How does a binder grip a surface where greasy side chains lie beside acidic ones and exposed loop backbone? It must bury the hydrocarbon without stranding polar groups that give up their water. The target here is GrlR, a negative regulator of type III secretion from Alphaproteobacteria, and the binder is a nanobody. All structures and binding effects below are computed predictions, not experimental findings.

Target sequence: MRDGLYKVQFKTPLGDGAGVAYLAGGKMHGGDSMIFYVGTYAEDGGQFTASVQTDAHSSVPSMASVFGVSKASINLKGTSEGDKATMQGSSPQAPGVSFSATLTRIAD

Starting nanobody: QVQLQESGGGLVQAGGSLRLSCAASGNIPSSIYMGWYRQAPGKEREFVAGIQGSRIHYADSVKGRFTISRDNAKNTVYLQMNSLKPEDTAVYYCAAGLYVFQPSYWGQGTQVTVSS

Predicted structure:
Amino acid sequence: MRDGLYKVQFKTPLGDGAGVAYLAGGKMHGGDSMIFYVGTYAEDGGQFTASVQTDAHSSVPSMASVFGVSKASINLKGTSEGDKATMQGSSPQAPGVSFSATLTRIAD
Amino acid sequence: QVQLQESGGGLVQAGGSLRLSCAASGNIPSSIYMGWYRQAPGKEREFVAGIQGSRIHYADSVKGRFTISRDNAKNTVYLQMNSLKPEDTAVYYCAAGLYVFQPSYWGQGTQVTVSS
């Protein structure tokens, strides 16, 4: 995958989300309306892996100050081809729950 | 700060039923994830059931036997557990978070023991 800004889309059993991430030099930085993403990624022969830390970046609008700490670790594994990656994700904080995610390049 | 308190656990014979409640100390919008996890002795904590907005998801091991529901007026989530089996024995925890993969707030847990 080329360095650049990617659209992030993820699907969970309980709902979907979308955000953006900048990928360059094996490092990933991004977020959506709820959380930010900081992590690393690697590609090897069309295999794509990432290790991402997430946390809340803002107070949830209808909840008073309590969501200020919402850290999670996300492990992603899948495939990449051209400017696209398709992955399955999991988290130790939510054992037994998996979700899918895609990356699609949208800007340099 | 939001606090979650589970109740309704206890001892029940196999084939029996229990209803767990998770009461939140503050208003939690229905768009916020709430769910149930369990941890049996010597095992990892595992997902049981979750609710977010109008969507509901169950672990395969409880599907058809357990029902999750939410009462928004009471800020409470319920887990109706029917046809209980000894393997359902665990401490049951309520959780809340922004996404199902980020359960950031946890209750203290309630013990469920299913005897044969």

Numbering runs sequentially along each chain, without an antibody scheme. Mutations are always in the nanobody, and each step is compared with the working design, the best so far.

## Step 1: CDR3

What does Q102R+P103L do?

Result: It is expected to hurt badly. The binder no longer docks reliably. Q102 had hydrogen-bonded to target T54 and the S70 backbone, while P103 lay against target Q93 and A94. Arginine may be too long for that polar niche, and leucine gives up proline's rigidity.

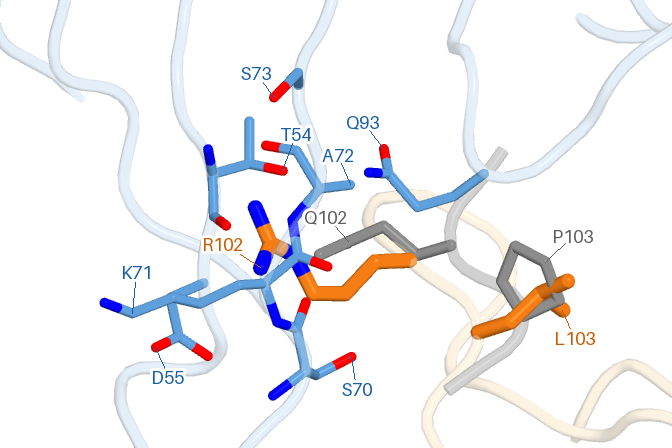
Q102R+P103L laid onto the earlier pose near target T54, S70 and Q93, with old side chains gray, new ones orange and target residues blue. Each close-up shows one of several predicted models, with close polar atoms joined by dashes; some don't hold up in repeat predictions, and the text doesn't count them.

## Step 2: CDR2 and CDR3

How does I51K+G97N fare?

Result: This pair is expected to hurt severely, leaving the binding mode uncertain. I51 only grazed target L14, and G97 target F67, so contacts explain little. Either change might disturb the nanobody's own structure.

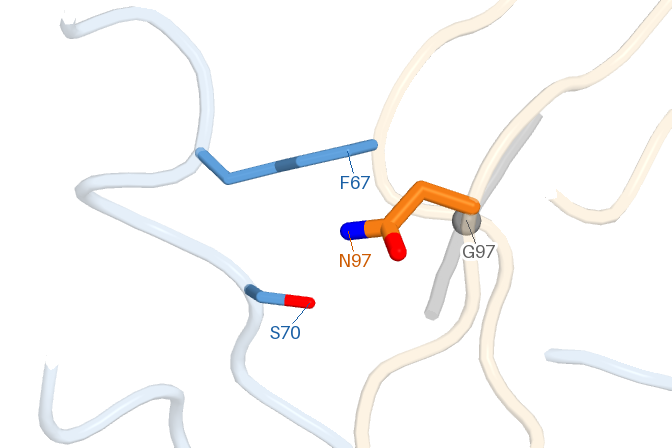
G97N laid onto the earlier pose near target F67 and S70.

## Step 3: CDR2 and CDR3

What follows from G50D+F101Y?

Result: Expect it to hurt greatly. No dependable complex emerges. F101 had filled a pocket of target F10, T12, I35, I74 and F99, where a hydroxyl could be costly to bury. Aspartate also brings charge near greasy target L14.

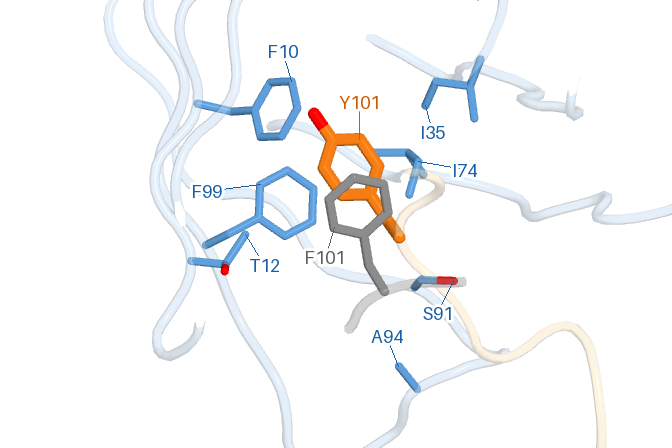
F101Y laid onto the earlier pose among target F10, I35, I74 and F99.

## Step 4: CDR2

What about I56T+H57Y?

Result: The mutations are expected to hurt a lot, and the binder's placement becomes unclear. H57 had rested on target P13 and L14, which I56 only skimmed. The larger ring may fit that loop poorly.

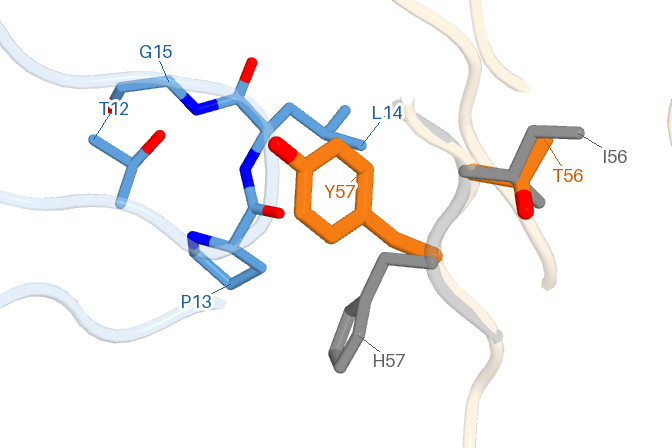
I56T+H57Y laid onto the earlier pose beside target P13 and L14.

## Step 5: CDR2 and CDR3

What does I51L+Y105W do?

Result: It is expected to make little difference and is not kept. Position 51 still just brushes target L14. W105 touches target F67 and S70 but lacks tyrosine's hydrogen bonds to the V66 and F67 backbone. Binder I32 and L98 also lose F67, so the bigger ring brings no evident gain.

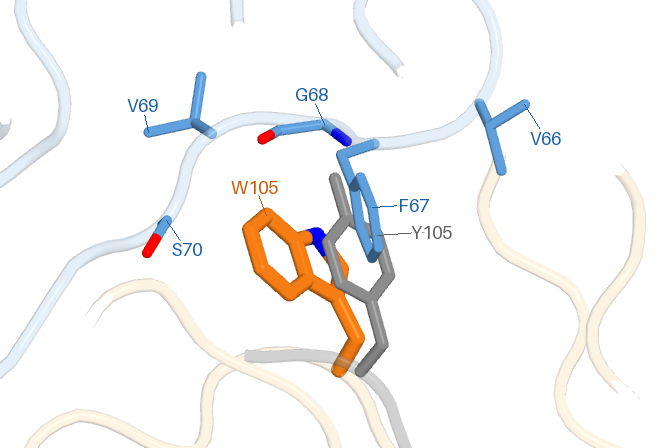
Y105W beside target V66, F67 and S70.

## Step 6: CDR3

How does L98P+Y105N fare?

Result: It is expected to help, and becomes the working design. P98 keeps leucine's contacts with target M34 and F67 and adds I35. N105 still touches F67 and bonds to the V66 backbone.

Binder Q1 now reaches target G68, and V2 and R55 gain hydrogen bonds to the backbone of target V66 and T12, respectively, though binder F47 loses its bond to target P95. Proline may brace CDR3 while the smaller asparagine lets the N-terminus approach, but neither mutation can be credited alone.

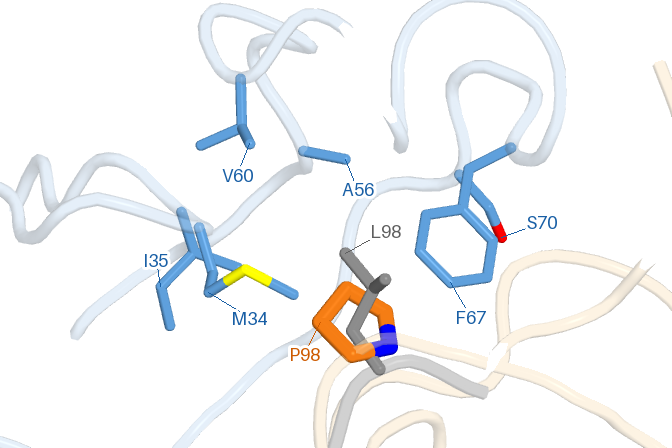
L98P beside target M34, I35 and F67.

## Step 7: CDR3

What follows from A96T+P98V?

Result: The pair is expected to hurt heavily, with no trustworthy docking. P98 had nestled against target M34, I35 and F67, while A96 hardly met F67. Valine is also hydrophobic, so loop shape may matter more than greasiness.

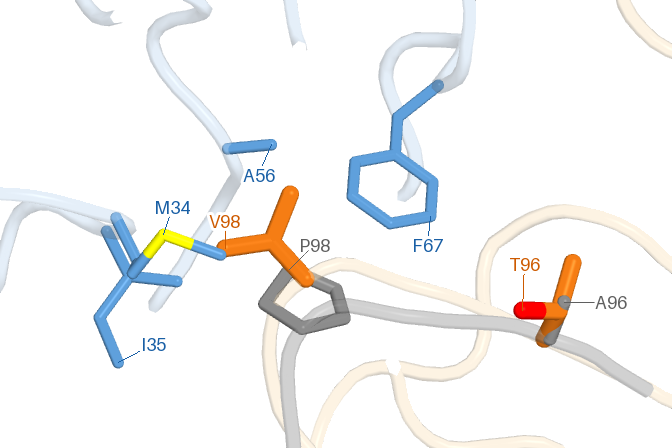
A96T+P98V laid onto the earlier pose near target M34, I35 and F67.

## Step 8: CDR3

And P98V+S104L?

Result: This is expected to hurt sharply, and the complex is poorly defined. Leucine may crowd target F67, which S104 had touched. Two losses sharing P98V cast suspicion on valine without isolating it.

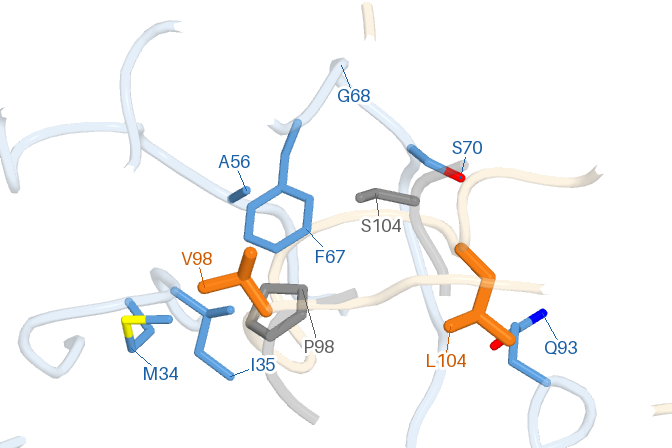
P98V+S104L laid onto the earlier pose near target M34 and F67.

## Step 9: CDR1 and CDR3

What does Y33W+G97N do?

Result: Expect it to hurt badly. The binder finds no settled position. Y33 had leaned on target L14, and G97 sat at the edge of target F67. Both replacements add bulk, perhaps where there is no room.

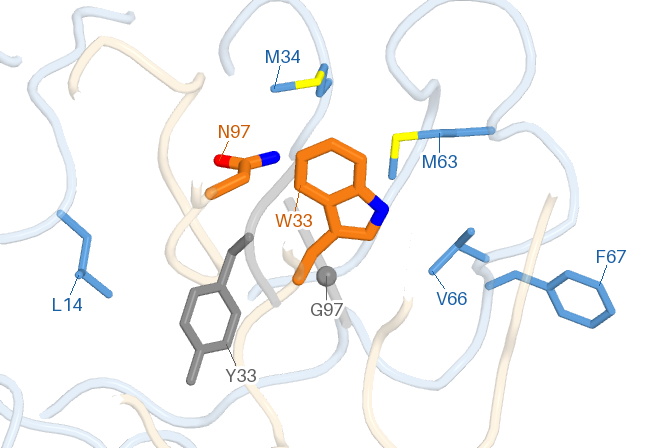
Y33W+G97N near target L14 and F67.

## Step 10: CDR1 and CDR3

How does I32R+Q102W fare?

Result: It is expected to hurt greatly. R32 trades target M63 for M34 and keeps F67, putting charge among hydrophobic groups. W102 retains a hydrogen bond to target T54 and reaches A72 and I74, but loses glutamine's bonds to the target D55 and S70 backbone. Binder F101 also loses target I35, suggesting crowding.

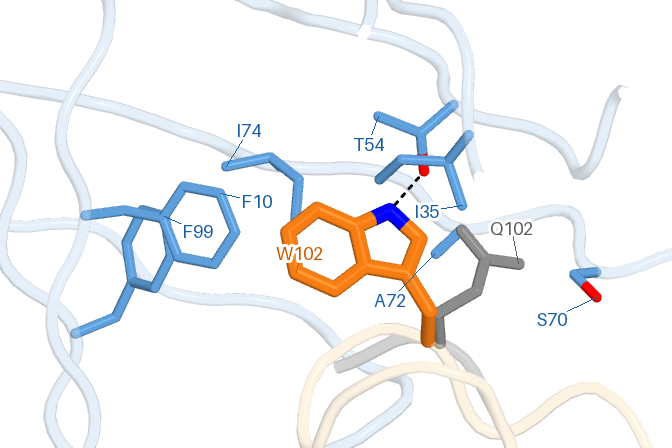
Q102W among target I35, T54, A72 and I74.

## Step 11: CDR1 and CDR3

What about Y33A+N105Q?

Result: This pair is expected to hurt. Alanine scarcely reaches target L14, which tyrosine covered. Q105, one carbon longer than asparagine, loses the bond to the target V66 backbone and only grazes F67. New framework contacts with target A94 and P95 apparently do not compensate.

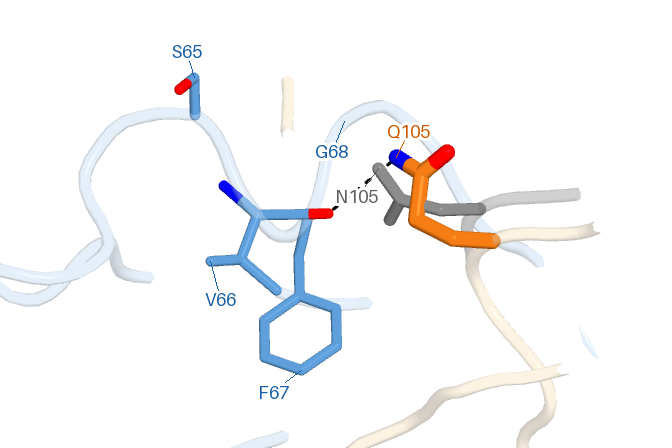
N105Q beside target V66 and F67.

## Step 12: CDR3

What follows from V100W+P103S?

Result: It is expected to hurt severely, leaving no credible arrangement. V100 had fitted against target T12 and L14, and P103 against target Q93. Tryptophan may overfill the space, and serine may loosen the loop.

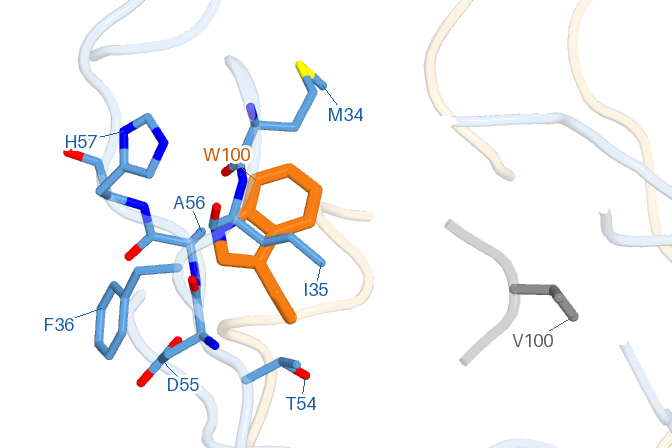
V100W laid onto the earlier pose near target M34, I35 and T54.

## Step 13: CDR1

What does S31T+I32V do?

Result: It is expected to help, and is carried into the working design. T31 brushes target M63 as serine did, and V32 keeps isoleucine's contacts with target M63 and F67. These unchanged contacts do not explain the gain, though a subtly better fit is possible.

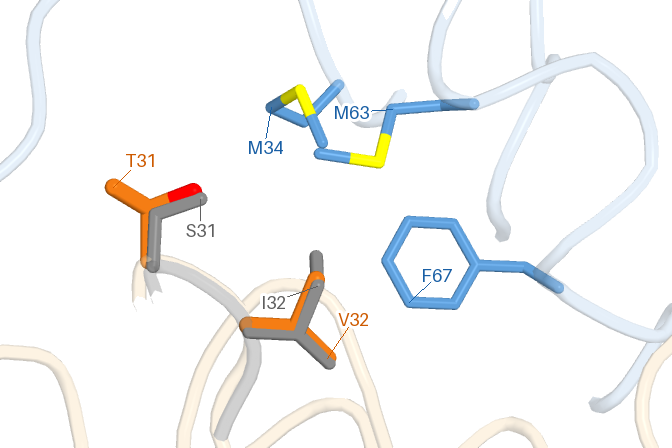
S31T+I32V near target M63 and F67.

## Step 14: CDR1 and CDR3

How does Y33R+Q102A fare?

Result: The mutations are expected to hurt heavily, and docking becomes unreliable. Alanine cannot make Q102's side-chain hydrogen bonds around target T54, D55 and S70. Arginine puts a charge where Y33 shielded hydrophobic target L14.

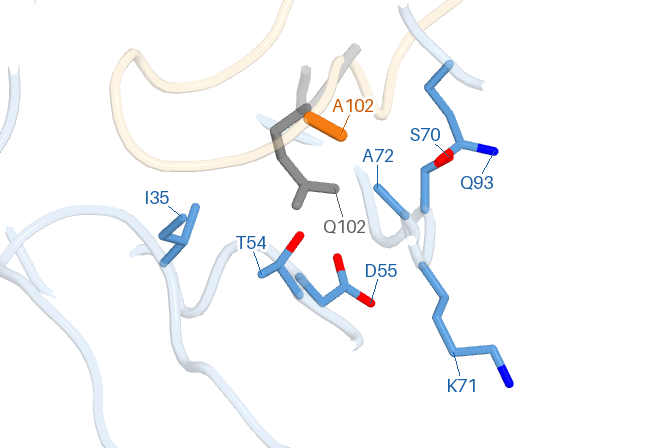
Q102A laid onto the earlier pose near target T54, D55 and S70.

## Step 15: CDR1 and CDR2

What about P29A+H57N?

Result: Expect this to hurt a lot. The binder's orientation is left in doubt. P29 had touched target M63, and H57 target P13 and L14. Removing both rings probably thins the cover on both sides of the site.

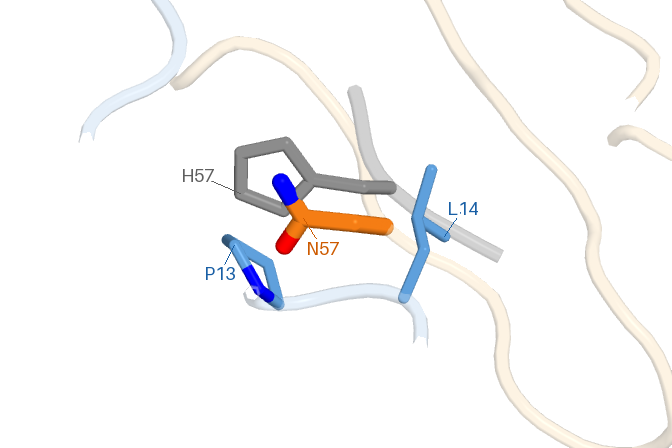
H57N beside target P13 and L14.

## Step 16: CDR2 and CDR3

What follows from R55P+N105K?

Result: It is expected to hurt badly. P55 still touches target L14 but loses arginine's salt bridge to D16 and bond to the T12 backbone. K105 makes no lasting contact, whereas asparagine bonded to the target V66 and G68 backbone. Two polar anchors disappear together.

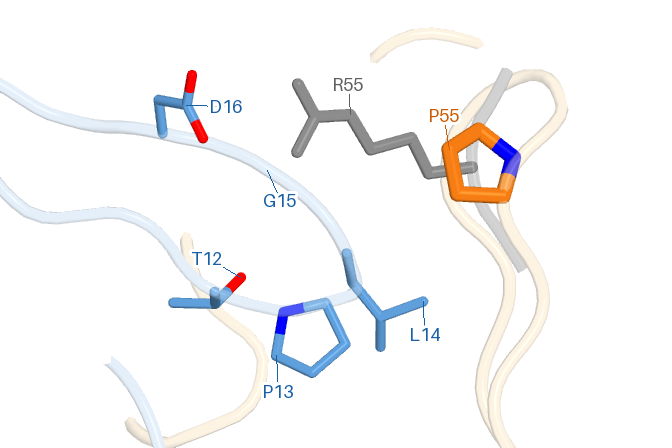
R55P near target T12, L14 and D16.

## Step 17: CDR3

What does G97Q+P98N do?

Result: The pair is expected to hurt sharply, yielding no convincing complex. Polar asparagine replaces the proline that met target M34, I35 and F67. Every pair replacing G97 has lost its predicted docking, hinting that this position needs glycine's size or flexibility.

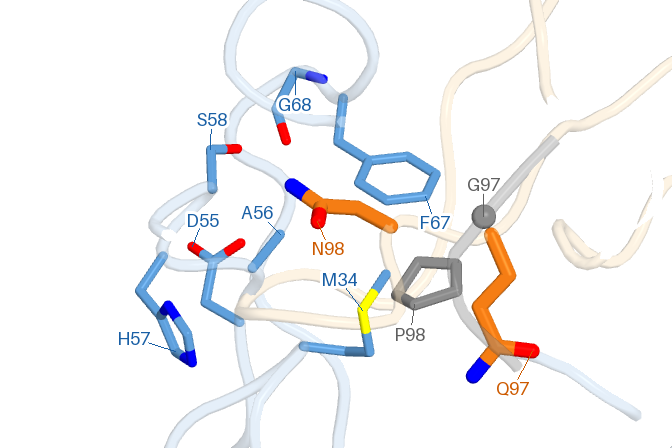
G97Q+P98N laid onto the earlier pose near target M34 and F67.

## Step 18: CDR3

How does P103V+N105Y fare?

Result: It is expected to hurt greatly. V103 swaps proline's packing against target Q93 for a backbone hydrogen bond. The restored Y105 touches target M63 and V66 but lacks asparagine's backbone bonds. Binder Q1 loses target G68, and V2 its bond to V66, consistent with tyrosine displacing the N-terminus.

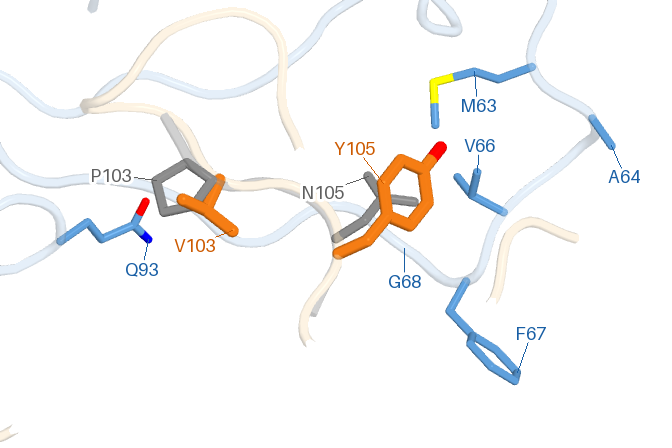
P103V+N105Y near target M63, V66 and Q93.

## Step 19: CDR3

What about Y99E+F101L?

Result: This is expected to hurt severely. Y99 had hydrogen-bonded to target D32 and lain against F10, G17, M34 and I35. Glutamate instead sets a negative charge beside D32, probably repelling it. L101 keeps target T12, I74 and F99 but loses F10 and I35, apparently underfilling the pocket.

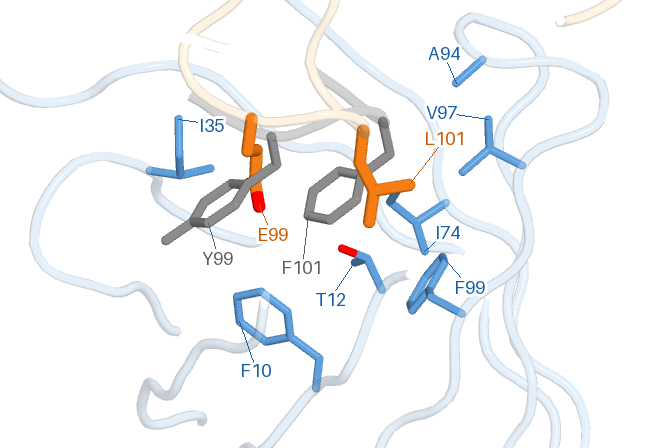
Y99E+F101L near target F10, I35, I74 and F99.

## What the target wants

The best design combines L98P+Y105N with S31T+I32V. It is predicted to bind far better than the start, with moderate confidence in the modelled interface.

Final nanobody: QVQLQESGGGLVQAGGSLRLSCAASGNIPSTVYMGWYRQAPGKEREFVAGIQGSRIHYADSVKGRFTISRDNAKNTVYLQMNSLKPEDTAVYYCAAGPYVFQPSNWGQGTQVTVSS

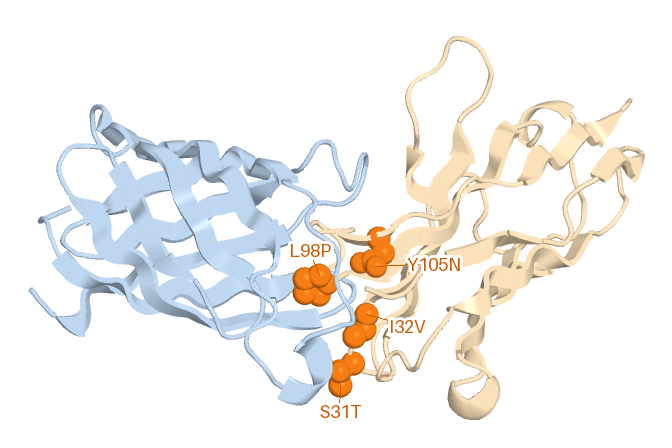
The final complex, with the target pale blue, the binder pale orange and side chains that differ from the start as orange spheres.

Because mutations came in pairs, preferences at single positions are inferences. The predictions favor a CDR3 with two aromatic anchors: F101 in the hydrophobic pocket around target F10, I35, I74 and F99, and Y99 with its hydroxyl paired to target D32. Compact hydrophobic side chains surround them, with binder P98 and V32 against target F67 and V100 against target L14. Binder Y33 and H57 cover L14 with their rings.

Around this core, the predictions favor polar groups of the right reach: Q102 for target T54 and nearby backbone, N105 for the target V66 and G68 backbone, and a positive R55 for target D16. They also favor retaining binder G97 and P103, probably for loop shape. They disfavor acid beside target D32, charge against the greasy patches, extra bulk at binder positions 100 to 102, and trimming away rings or hydrogen-bonding groups that already fit.